# Side chains at a nanobody interface with S23 ribosomal protein

The target is a bacterial S23 ribosomal protein.

Target sequence: MTEVNLGINSFRDLKVWQNGLIIAHEIYLLTKKLPREEVFGLSSQMRRAAVSVPSNIAEGRSRGSRKDFSQFLHIAIGSLSELETQLLLLEMIYPEIKVGDIMKMINEEQKMLAGLLRSMKNPVSPKTQIPASP

Starting nanobody, numbered sequentially along the chain: QVQLVESGGGLVRTGGSLRLSCAASGSISSRNVFKWYRQAPGLQREWIATIVSDELTMYASSVEGRFTGSRENEETVYLYLNNLEPEDTAVYYCEVLFIPTQESYWGQGTQVTVSS

Predicted starting complex, target first:
Amino acid sequence: MTEVNLGINSFRDLKVWQNGLIIAHEIYLLTKKLPREEVFGLSSQMRRAAVSVPSNIAEGRSRGSRKDFSQFLHIAIGSLSELETQLLLLEMIYPEIKVGDIMKMINEEQKMLAGLLRSMKNPVSPKTQIPASP
Amino acid sequence: QVQLVESGGGLVRTGGSLRLSCAASGSISSRNVFKWYRQAPGLQREWIATIVSDELTMYASSVEGRFTGSRENEETVYLYLNNLEPEDTAVYYCEVLFIPTQESYWGQGTQVTVSS
Repeated sequence: MTEVNLGINSFRDLKVWQNGLIIAHEIYLLTKKLPREEVFGLSSQMRRAAVSVPSNIAEGRSRGSRKDFSQFLHIAIGSLSELETQLLLLEMIYPEIKVGDIMKMINEEQKMLAGLLRSMKNPVSPKTQIPASP
Repeated sequence: QVQLVESGGGLVRTGGSLRLSCAASGSISSRNVFKWYRQAPGLQREWIATIVSDELTMYASSVEGRFTGSRENEETVYLYLNNLEPEDTAVYYCEVLFIPTQESYWGQGTQVTVSS
């Protein structure tokens, strides 16, 4: 059939992209618990960082080169590190807000992205040089 | 009110499979997210899966590739446990989060025991 959607729509099949969407959704739910004075503070900053994760994965995959994909994956990892920092700060300021589960989700995504990047640095002789997913 | 009941646990040999069910009843919000957790004896509760829709699920790396979540409808999700190992022995808990209200409900858990 149509097959050949090898690079263009394949970002939706990437587990790292799907996980990024779920993490962003969780961050939106979490930040609704913050007080109103954080609307333009932590809430806004965390939501921006969270949306950046799946957005950069999708953009990098859509550009179609391994080099571009790697660059955008590093940007996504940077955004996860930003989120991790913001969650640690949120826990210090608002200890009643539980961050353990979302922190674990972020750590799992970091591991998966790191693994994907490693597989792209050491291309063996497979037909495709970009791994299908985790 | 809302009640959440897990079922499907039991004793299984290493390498076996189980299907856990999580069913919500009562005044259910149609916009919801189901999550699965487990707690082994003496350990902290561990998040293992989030099920937003059939197409949008996330798993902890400890179960990725072996466990699969699915949503039957707004009230019921499943967790298929495959290639079970003794380390998977735990009480498995389900949580449903209602998006509009951010109310969360938990079941009482179902025991999974994996023998060597």

Every structure and effect on binding described here is a model's prediction, untested at the bench.

## CDR2 and the target's I22 patch

The first variant combines L56→W and M58→I, and its predicted affinity is much lower. In the starting nanobody, L56 rests against target Q18, L21 and I22, while M58 reaches N19, I22, I23 and M105. Tryptophan adds bulk, and isoleucine replaces a flexible chain with a branched one. No reliable binding arrangement emerges, and either substitution could be responsible.

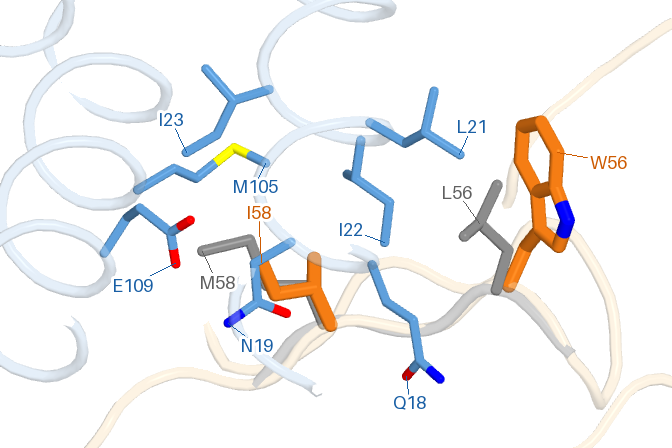
L56→W and M58→I overlaid on the starting pose near target L21, I22 and M105, with old side chains gray, new ones orange and target residues blue. Each close-up shows one of several predicted models, with close polar atoms joined by dashes; the text counts only contacts that most of the models share.

Together, T50→M, M58→Y and Q102→W are predicted to be severely damaging. Binder T50, like M58, lies against target I22. Over in CDR3, Q102 hydrogen-bonds to the backbone of target L29 and leans on K32. All three side chains grow, so crowding is plausible, but the model cannot place this variant with confidence.

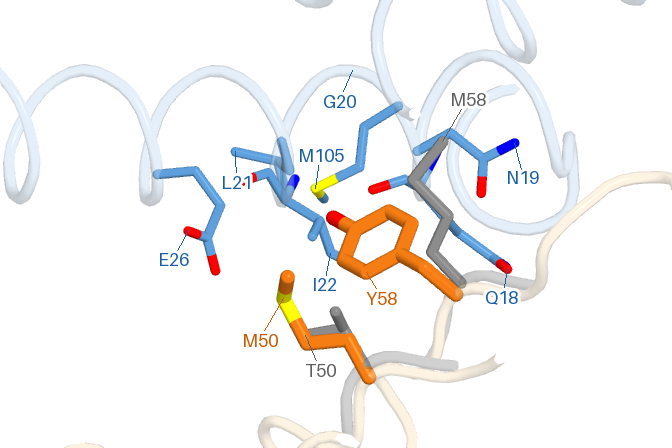
M58→Y and T50→M overlaid on the starting pose near target I22 and M105.

## CDR1, CDR3 and the target's E26 to K32 stretch

With K35→R and Q102→I, predicted affinity is far lower. Binder K35, in CDR1, forms a salt bridge with target E26. Arginine keeps the charge but changes its reach and shape, while isoleucine lacks glutamine's hydrogen-bonding amide. The complex is too uncertain to show which matters.

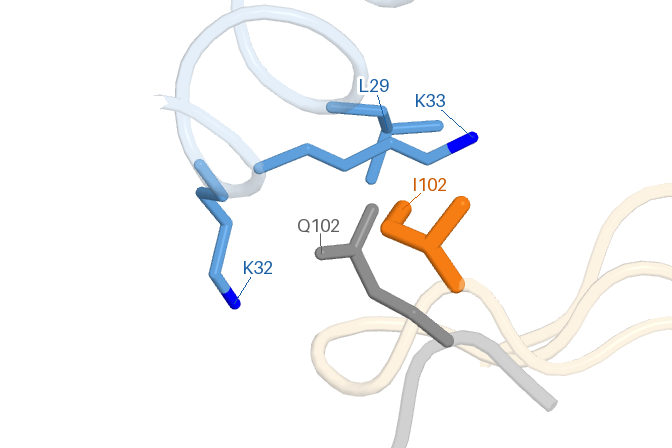
Q102→I overlaid on the starting pose near target L29, K32 and K33.

Pairing L97→V with Q102→F is predicted to be highly damaging. Binder L97 only grazes target L29, so shortening it gives up little direct contact. Phenylalanine puts a rigid, nonpolar ring where Q102 bonded to the target's backbone, a possible cost that cannot be checked without a dependable pose.

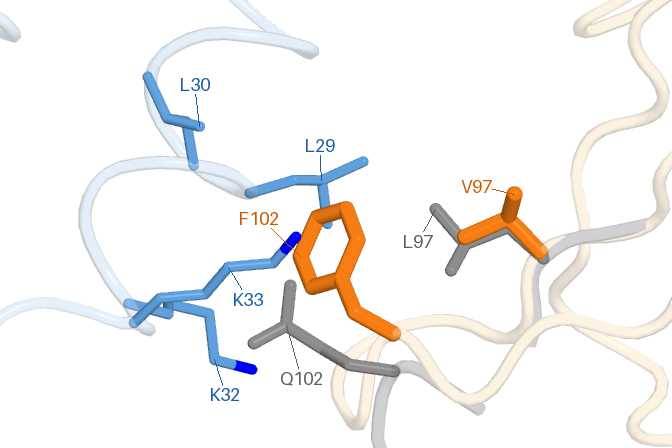
Q102→F and L97→V overlaid on the starting pose near target L29 and K32.

The variant with K35→Y and L56→Y has much lower predicted affinity, and the model finds no convincing way to dock it. Tyrosine at 35 cannot make the salt bridge to target E26, and tyrosine at 56 brings a ring to leucine's place beside target L21 and I22. Losing the charge pair is a reasonable suspect, though the substitutions are not separated.

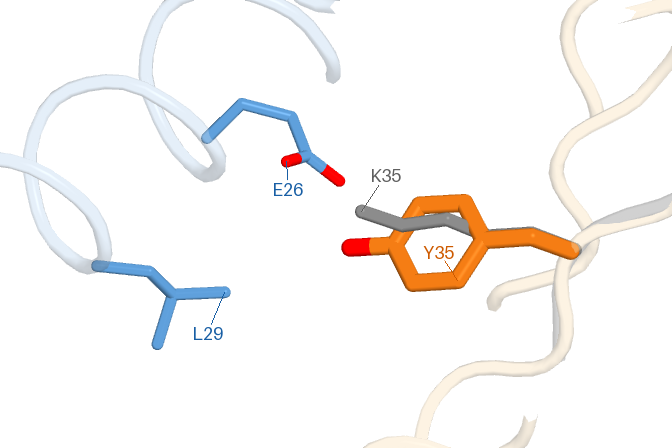
K35→Y overlaid on the starting pose near target E26 and L29.

K35→M with T50→E is predicted to do heavy damage. Methionine resembles lysine in shape but offers target E26 no charge, and glutamate brings an acid to a site facing hydrophobic target I22. Both could be costly, although no trustworthy pose shows it.

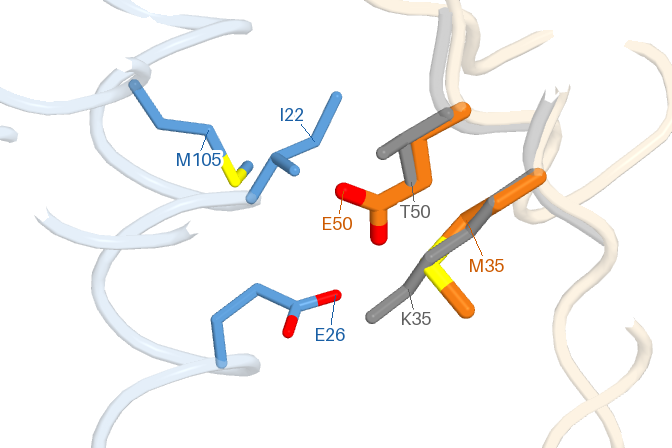
T50→E and K35→M overlaid on the starting pose near target I22 and E26.

When T57→I accompanies Q102→A, predicted affinity is far lower. Binder T57, in CDR2, only brushes target K15, N19 and I22, while alanine at 102 gives up the amide beside target L29 and K32. The placement becomes unreliable, and the starting nanobody remains the current lead.

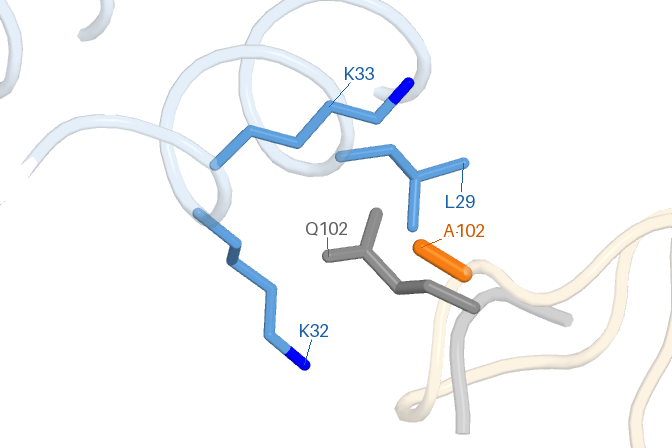
Q102→A overlaid on the starting pose near target L29, K32 and K33.

On its own, L97→T is predicted to be advantageous. Leucine hardly reached target L29, and the smaller, more polar threonine makes no consistent contact with the target. The contacts do not explain the gain, which may come indirectly from how CDR3 sits. This variant becomes the current lead.

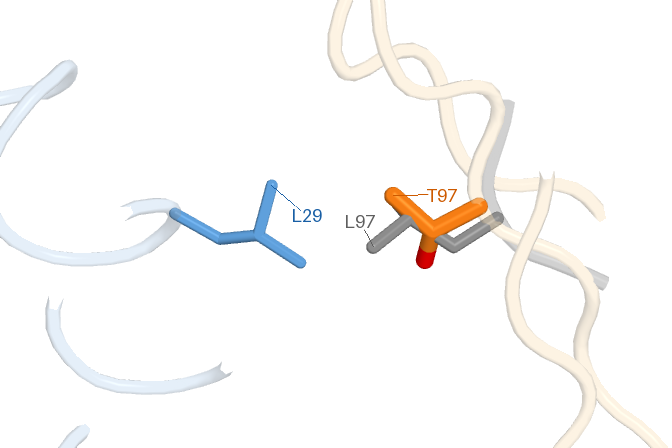
L97→T beside target L29.

## The CDR2 face from position 50 to 59

For T50→W, M58→L and Y59→R together, predicted affinity is lower than the current lead's. The nanobody adopts a different pose. Its W50 covers target Q18, L21 and I22, while L58 meets W17 in place of methionine's four partners. Binder Y59 had only skimmed target K15, and R59 finds no lasting partner. The tryptophan's wider contact thus comes with a rearranged interface that is less favorable overall.

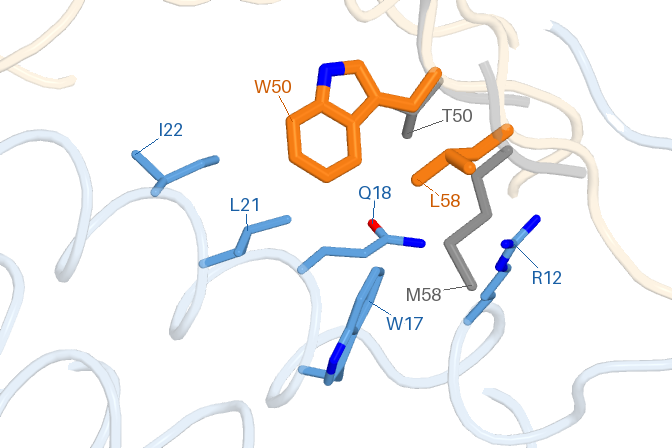
M58→L and T50→W near target W17, Q18, L21 and I22, with the earlier binder overlaid on the new pose.

L56→N combined with Y59→G is predicted to be damaging. Polar asparagine keeps only target I22 of leucine's three partners, and glycine loses the faint touch on K15. The salt bridge from binder E46 to target K104 also disappears. Poorer cover of the hydrophobic patch is a likely contributor, though glycine may loosen the backbone too.

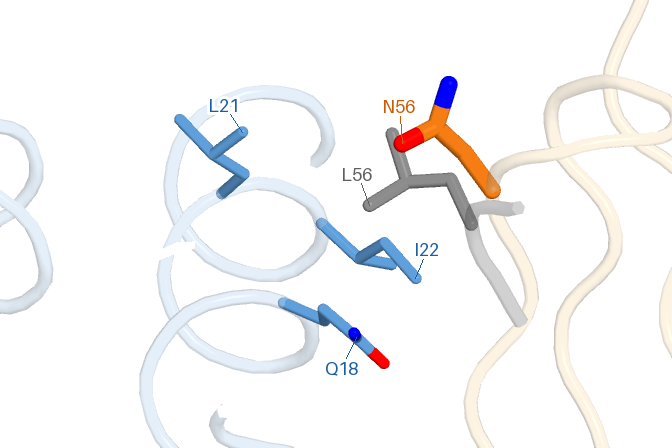
L56→N beside target Q18, L21 and I22.

The single substitution M58→F gives much lower predicted affinity, with no credible pose. Here the loss belongs to one position. Phenylalanine is hydrophobic like methionine, so shape is the probable issue: a slender, flexible chain can settle among target N19, I22, I23 and M105 where a rigid ring may not. The earlier isoleucine, tyrosine and leucine variants are consistent with that reading.

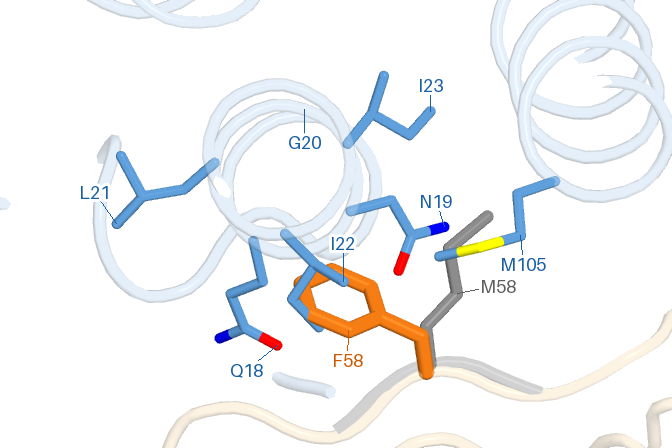
M58→F overlaid on the current lead's pose near target N19, I22, I23 and M105.

## The loops along target L21 to K33

With L56→Y, I99→N and P100→E, predicted affinity is higher, and all three pass into the current lead. Binder Y56 lies against target L21 and I22. Binder N99 keeps isoleucine's contact with target L29 and adds a backbone hydrogen bond to K32, while position 100 has no regular partner before or after.

Elsewhere, binder T50 gains target M105, and Q102 gains target K33 but loses its bond to L29. Binder E95 comes near the like-charged target D101, a possible cost. No one substitution can take the credit, but tyrosine can evidently be accommodated at 56, which strengthens the suspicion against K35→Y in the earlier pair.

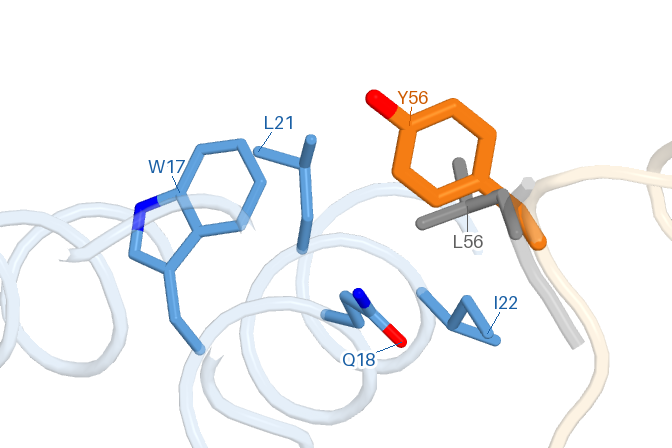
L56→Y beside target W17, Q18, L21 and I22.

Introducing V33→H and K35→H in CDR1 is predicted to be strongly damaging. Binder V33 made only glancing contact with target H25, E26 and L29, whereas H33 hydrogen-bonds to H25 and E26 and rests against H25. But K35, which in the current lead forms salt bridges to both target E26 and D101, becomes a shorter, mostly neutral histidine that scarcely reaches E26. Binder T50 also loses target M105, and E95 is no longer close to D101. The new hydrogen bonds apparently cannot repay the lost charge pairs.

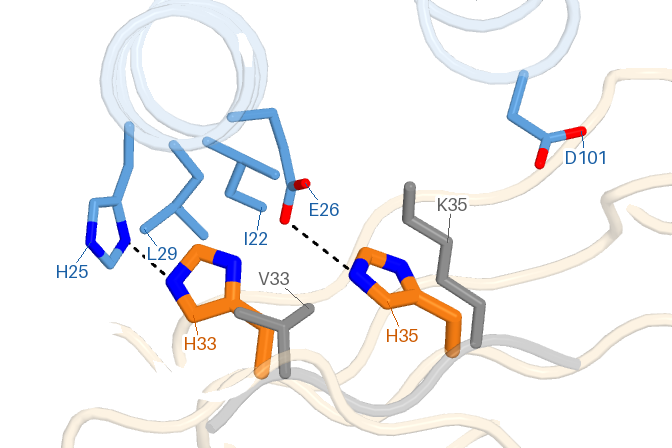
V33→H and K35→H near target H25, E26, L29 and D101.

Predicted affinity is much lower for V52→M with Q102→E. Binder V52 fits against target I22, where a longer methionine might be crowded. Glutamate at 102 might be expected to suit glutamine's neighbors, target K32 and K33, yet no well-defined complex results, and the cause stays unresolved.

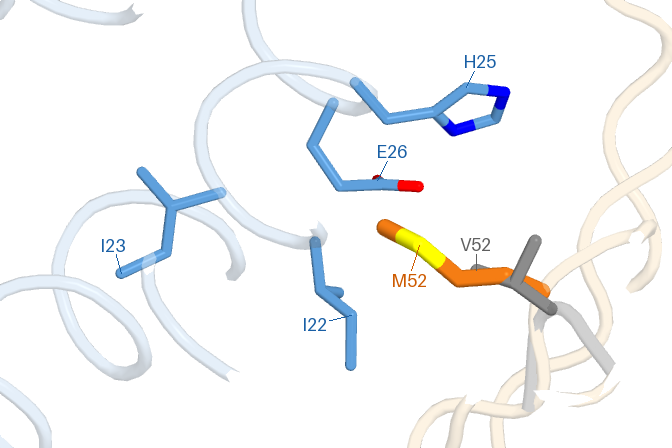
V52→M overlaid on the current lead's pose near target I22, I23, H25 and E26.

Applied to the current lead, T57→I and Q102→A are predicted to be advantageous, and both are kept. Binder I57 adds a slight touch on target K15 to threonine's marginal contacts with N19 and I22. Alanine at 102 retains target K33 and lets go of K32. These small changes do not explain the gain.

The same pair was predicted to be very damaging in the starting nanobody. One possible difference is that Q102 has already lost its hydrogen bond to target L29, while N99 now bonds to K32, so the glutamine may have become dispensable. A substitution's effect depends on the sequence around it.

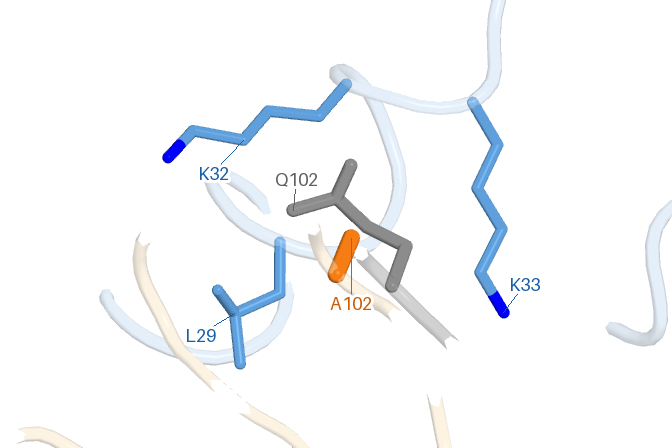
Q102→A beside target L29, K32 and K33.

## The whole interface

This last variant is the best overall. It carries L56→Y, T57→I, L97→T, I99→N, P100→E and Q102→A, with a confidently modelled interface and a predicted affinity far higher than the starting nanobody's.

Final sequence: QVQLVESGGGLVRTGGSLRLSCAASGSISSRNVFKWYRQAPGLQREWIATIVSDEYIMYASSVEGRFTGSRENEETVYLYLNNLEPEDTAVYYCEVTFNETAESYWGQGTQVTVSS

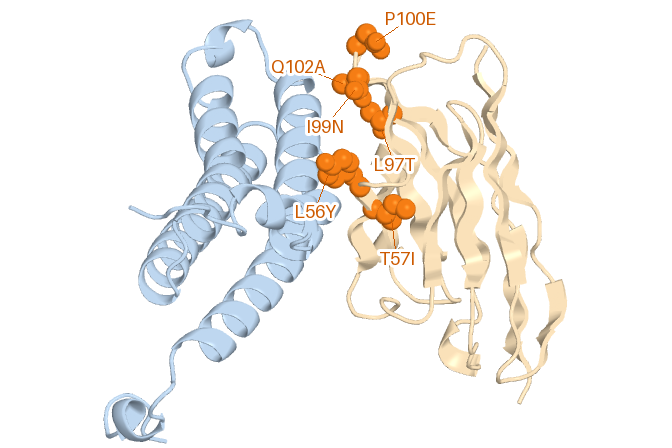
The final complex, with the target pale blue, the binder pale orange and side chains that differ from the start as orange spheres.

The predictions favor close, largely hydrophobic cover of target I22 and its neighbors. That means flexible methionine at binder 58, compact T50 and V52, and leucine or tyrosine at 56, where the final tyrosine spans target W17, Q18, L21 and I22. They also favor lysine at binder 35, paired with target E26. Every variant replacing it has far lower predicted affinity, although each carries a second substitution.

In CDR3, the favored combination is threonine at 97, a small residue at 102 beside target K33, and asparagine at 99, which in the final model hydrogen-bonds to target H25, touches L29 and bonds through the backbone to K32. The framework, whose positions were never varied, supplies further contacts: Y37 hydrogen-bonds to target D101, W47 lies against K104 and M105, and S61 hydrogen-bonds to E108.

The clearest thing to avoid is a rigid ring at binder 58. With less certainty, the predictions also disfavor losing lysine at 35, enlarging 50 or 52, placing a small polar residue at 56, and removing Q102 while it still bonds to the target's backbone.